# Minibinder variants against a YceI-like protein from Actinomycetes

Target, a lipid/polyisoprenoid-binding YceI-like domain-containing protein: MSVEGTWNLSVSTPVGTMKAVLELRVQDTVLTGVARGAGEEVPLGDLALDGDRLTWKQSVTKPMRLNLAFDVTVDGDTLRGTSRAGRLPASKVTGERRTAPERRA

Starting design, an 87-residue minibinder: DDEEEIISEKQYREYVEAAKFLVKLFKYLRKHASYETIRLFMRDFAEENPAFFRWLKRNHKKVAKDYLNEDQKRNLKLLIKVIREVQ

The site on the target comprised the loop residues P14, V15, K62, P63, M64, R65, R87, L88 and P89 and the strand residues L66 and N67, mixing hydrophobic and basic side chains. In the starting design, binder helix 1 lay against target P14, V15, P63, M64 and L88, while helix 2 met target M64, R65, L66, R87 and L88. The binder's following loop and helix 3 also reached target M64.

All structures were predicted, and all outcomes were computed from their interfaces rather than measured. Each candidate added one binder mutation to the current lead, initially the starting design, and was compared with that lead.

## 1. K10Q

K10Q, in helix 1, was computed to be neutral and was not retained. Binder K10 had placed a positive charge near target K62. The uncharged glutamine made no stable target contact, and binder E14 gained a salt bridge with target K62, but this apparent electrostatic relief brought no clear benefit.

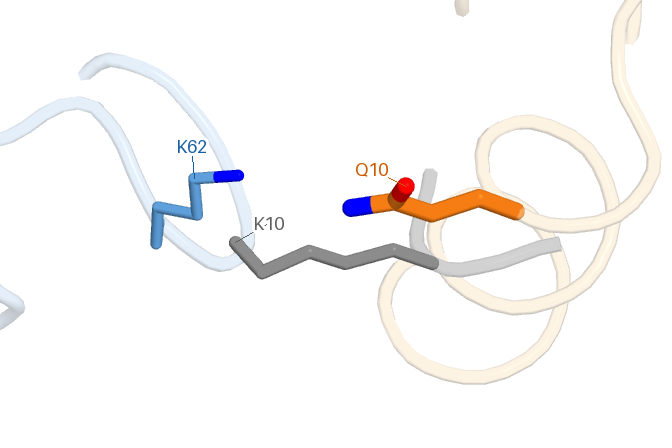
Binder mutation K10Q, with the old side chain in gray, the new one in orange and target K62 in blue. Only one of the repeated predictions is pictured each time, with dashes for its possible hydrogen bonds; the description keeps to bonds found in a majority of the models.

## 2. K24W

The helix 1 mutation K24W was computed to be unfavorable. Binder K24 had rested against target V15, presumably through the aliphatic part of its side chain. With tryptophan, the binder could not be placed reliably on the target, so a poor fit of the bulky ring was only a possible explanation. Lysine was kept.

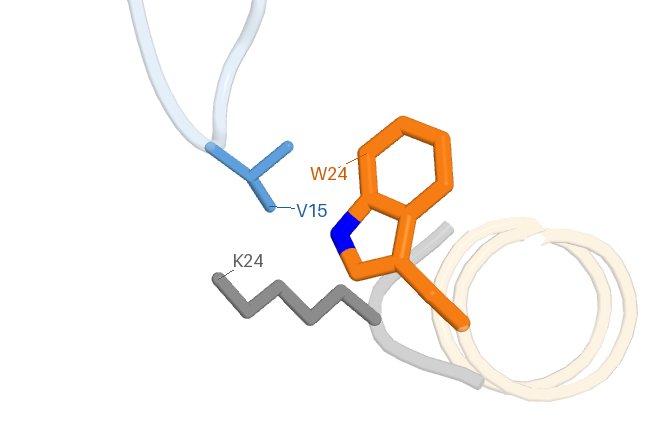
Binder mutation K24W beside target V15.

## 3. D66N

In helix 3, D66N made no appreciable computed difference. Neither aspartate nor asparagine at this binder position engaged the target consistently, which probably explains why removing the charge mattered little. The starting design remained the current lead.

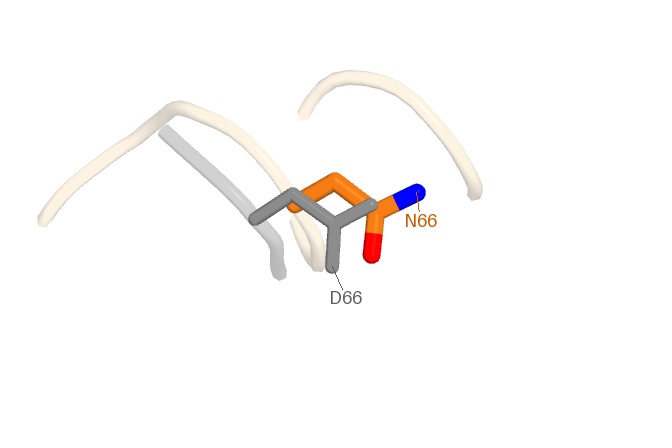
Binder mutation D66N, with no target residue near enough to be drawn.

## 4. L40D

The candidate carrying L40D in helix 2 was computed to be on a par with the current lead, which was kept. Both side chains lay against target R87. An aspartate can pair with arginine, but no salt bridge appeared at this position.

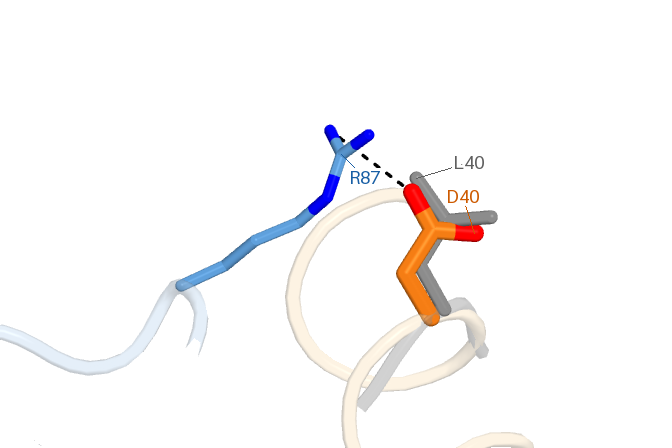
Binder mutation L40D next to target R87.

## 5. E48L

E48L, in helix 2, was computed to be favorable, and this candidate became the current lead. Binder E48 had leaned on target R65 without forming a salt bridge, whereas leucine only grazed target R65 and N67. These sparse contacts did not explain the gain. Leucine may have supported the helix, or spared the cost of partly shielding an unpaired charge from water.

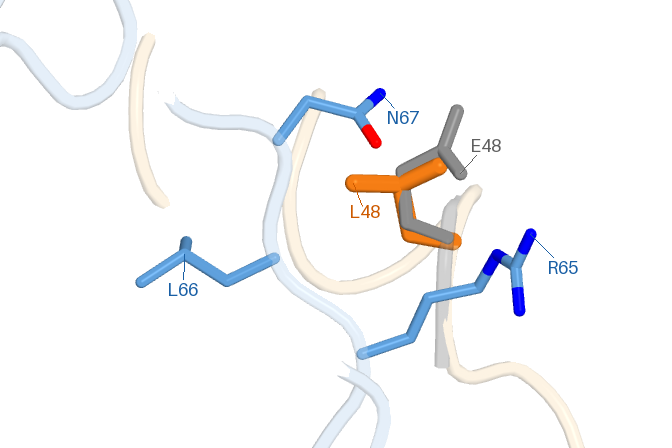
Binder mutation E48L with target R65, L66 and N67.

## 6. L48F

At the same position, L48F was computed to be unfavorable and was discarded. Like leucine, phenylalanine made only marginal contact with target R65 and N67, while binder L22 gained a contact with target M64. The contacts gave no clear cause for the loss, although the larger ring appeared to find no extra surface to cover.

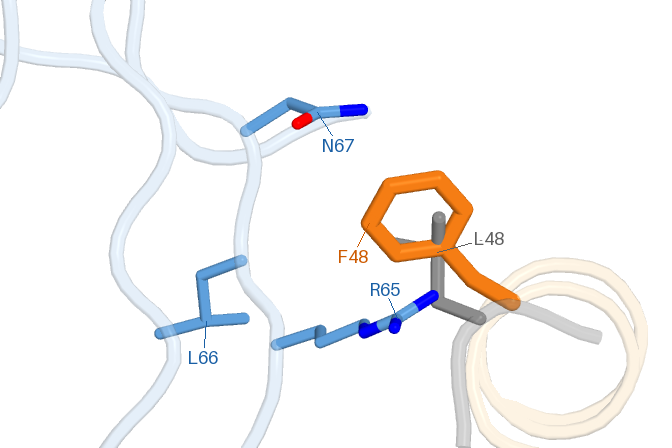
Binder mutation L48F near target R65, L66 and N67.

## 7. L48D

The computed effect of L48D was unfavorable. Aspartate kept a glancing contact with target R65 and lost the one leucine had made with target N67. Leucine, which was retained, had now outranked both acidic residues and phenylalanine. This suggested a preference for an uncharged, helix-favoring side chain of moderate size.

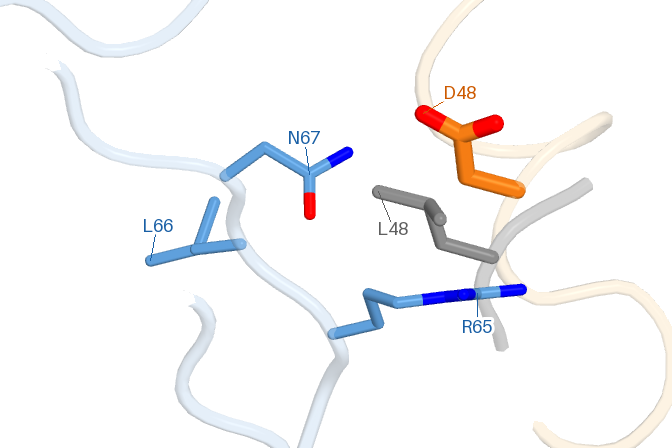
Binder mutation L48D alongside target R65, L66 and N67.

## 8. F45L

The helix 2 mutation F45L was computed to be favorable and joined E48L in the current lead. Leucine preserved the contacts that phenylalanine had made with target M64 and L66. In helix 1, binder L22 came into contact with target M64 as binder A18 lost touch with it. The smaller side chain may have let the two helices settle more comfortably around the methionine.

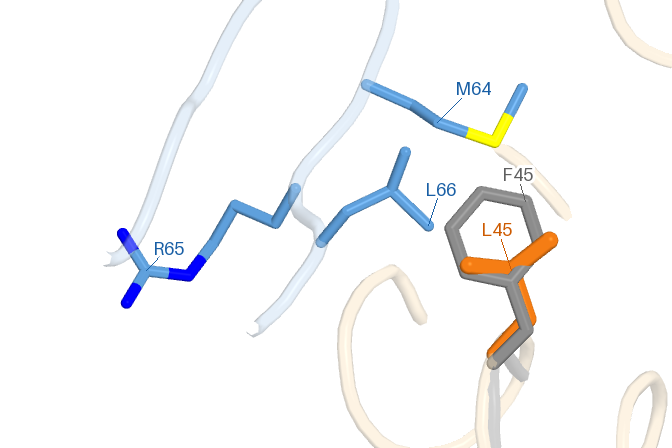
Binder mutation F45L with target M64, R65 and L66.

## 9. N49R

N49R, in the loop after helix 2, was computed to be strongly unfavorable. Binder N49 had sat against target R65 and hydrogen-bonded to its backbone. The arginine candidate yielded no dependable model of the complex, so its contacts could not be assigned. A long, positive side chain probably could not reproduce the short amide's hydrogen bond, and may also have been repelled by target R65. Asparagine stayed.

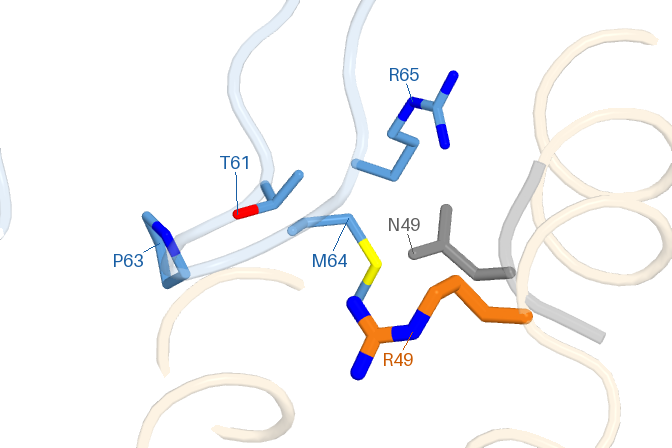
Binder mutation N49R among target T61, P63, M64 and R65.

## 10. A18F

Introducing A18F into helix 1 was computed to be unfavorable, and alanine was kept. In the current lead, binder A18 touched only target P63. Phenylalanine reached both target P63 and M64, but binder F52 lost its contact with that methionine. The added ring may have crowded an area that neighboring side chains already filled.

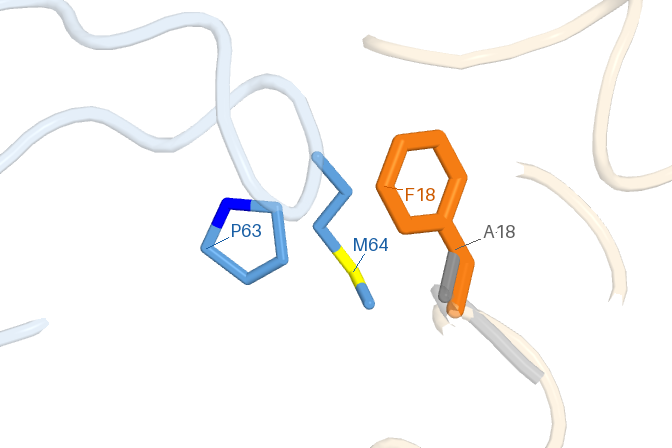
Binder mutation A18F beside target P63 and M64.

## 11. L40M

L40M, in helix 2, was computed to be neutral and was not carried forward. Methionine contacted target R87 just as leucine had, so a longer and more flexible hydrophobic chain seemed to add nothing.

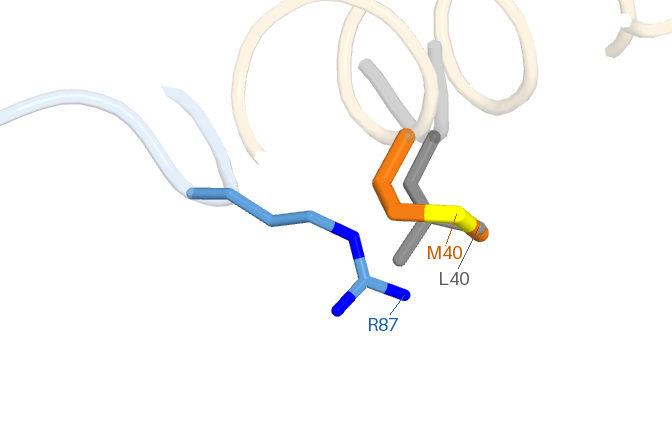
Binder mutation L40M with target R87.

## 12. F41I

For F41I, in helix 2, the computed outcome was favorable, and the mutation was added to F45L and E48L in the current lead. Binder F41 had contacted only target L88, whereas isoleucine met both target R87 and L88. Binder A18 also regained target M64, while binder L45 lost target L66. A compact aliphatic group plausibly fitted this target loop better than a flat ring, though the shifts elsewhere may have contributed.

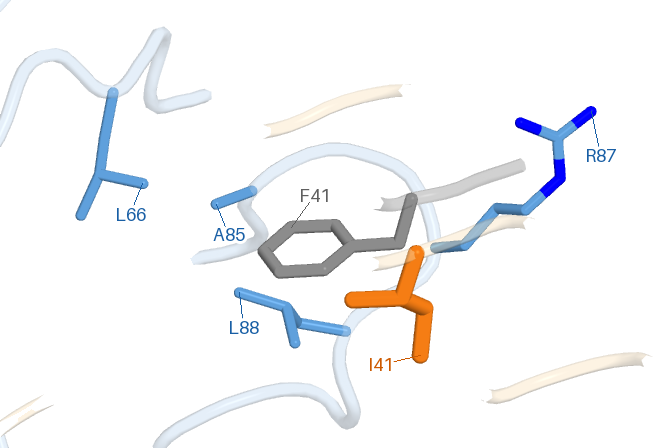
Binder mutation F41I with target L66, A85, R87 and L88.

## 13. L40V

The computed outcome was essentially unchanged by L40V in helix 2, so leucine remained. The shorter, branched valine still reached target R87. Together with the aspartate and methionine results, this indicated that the contact depended little on the side chain supplying it.

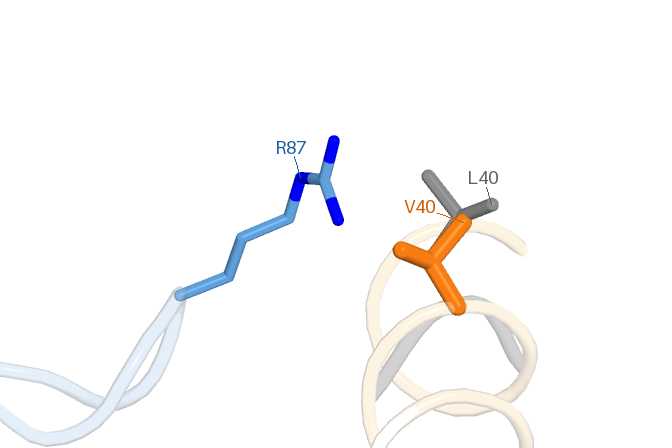
Binder mutation L40V near target R87.

## 14. F21Y

In helix 1, F21Y was computed to be neutral and was not adopted. Tyrosine spanned target V15, P63 and M64, as phenylalanine did in the current lead. The shared ring apparently provided the packing, and the added hydroxyl formed no hydrogen bond with the target.

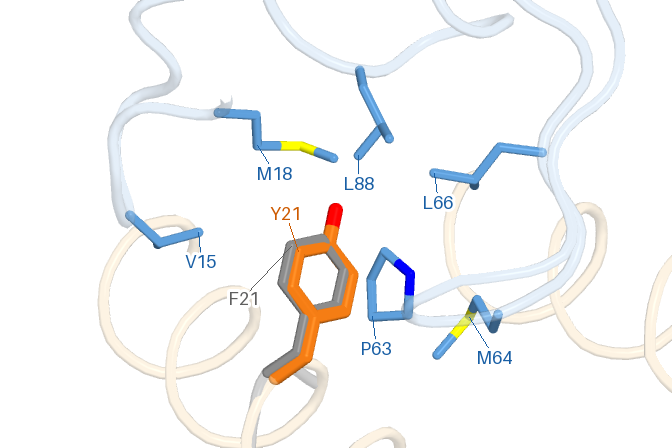
Binder mutation F21Y among target V15, M18, P63, M64, L66 and L88.

## 15. I41Y

The helix 2 mutation I41Y was computed to be unfavorable. Tyrosine maintained the contacts with target R87 and L88 and even added a hydrogen bond to the backbone of target R87, so the contacts alone did not account for the result. Both aromatic residues examined here ranked below isoleucine, suggesting that shape mattered more than the extra bond. Isoleucine was retained.

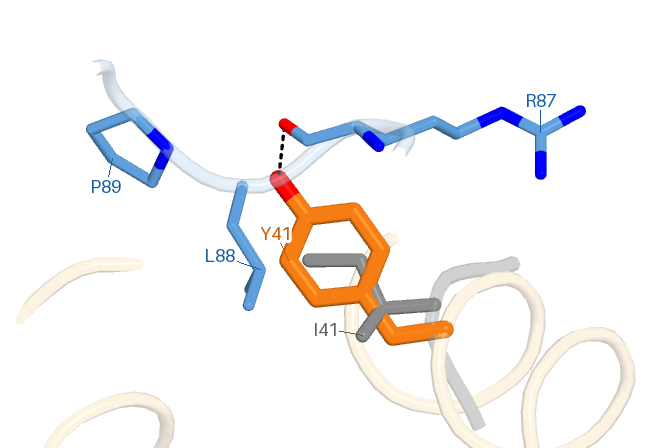
Binder mutation I41Y next to target R87, L88 and P89.

## 16. L25P

L25P, within helix 1, was computed to be unfavorable and left the current lead in place. Binder L25 had rested on target L88, whereas proline merely brushed target V15. Binder A18 and L45 both lost target M64, and binder F53 gained it. Proline lacks the backbone NH needed for helical hydrogen bonding, so a distorted helix may have compounded the loss of the leucine contact.

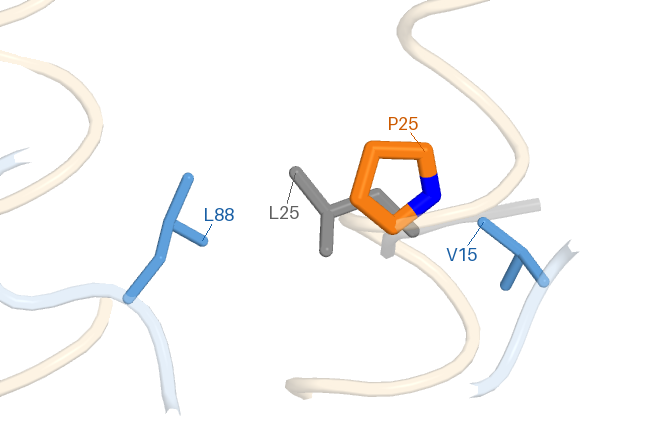
Binder mutation L25P with target V15 and L88.

## Final design and target preferences

The best design was candidate 12, which combined F41I, F45L and E48L: DDEEEIISEKQYREYVEAAKFLVKLFKYLRKHASYETIRLIMRDLAELNPAFFRWLKRNHKKVAKDYLNEDQKRNLKLLIKVIREVQ

It was computed to be far more favorable than the starting design, and its interface was predicted with confidence.

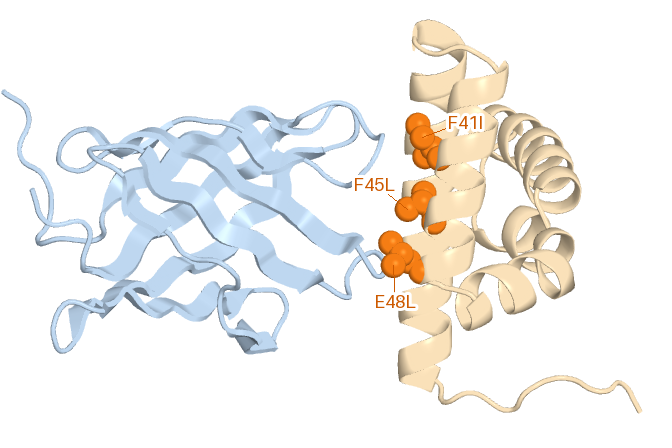
The whole final complex, with the target in pale blue, the binder in pale orange and the side chains that differ from the start as orange spheres.

The predictions favored a hydrophobic binder face organized around target M64 and L88. Binder A18, F21, L22, L45, N49 and F52 surrounded the methionine, while binder L25 and I41 covered the leucine. Binder F21 and K24 met target V15, and binder Y28 met target P14. Salt bridges joined binder E14 to target K62 and binder D44 to target R87, although neither acidic residue was varied.

Along the binder, the predictions favored medium-sized aliphatic side chains in helix 2: isoleucine at 41, leucine at 45 and, despite little direct contact, leucine at 48. They also favored a small residue at 18, lysine over tryptophan at 24, leucine over proline at 25, and an asparagine at 49 that could hydrogen-bond to the backbone of target R65. Either phenylalanine or tyrosine served at binder position 21, and positions 10, 40 and 66 tolerated the mutations examined. The changes to avoid for predicted binding were aromatic bulk at binder positions 18, 24, 41, 45 and 48, an acidic residue at 48, proline at 25 and, most of all, arginine in place of N49.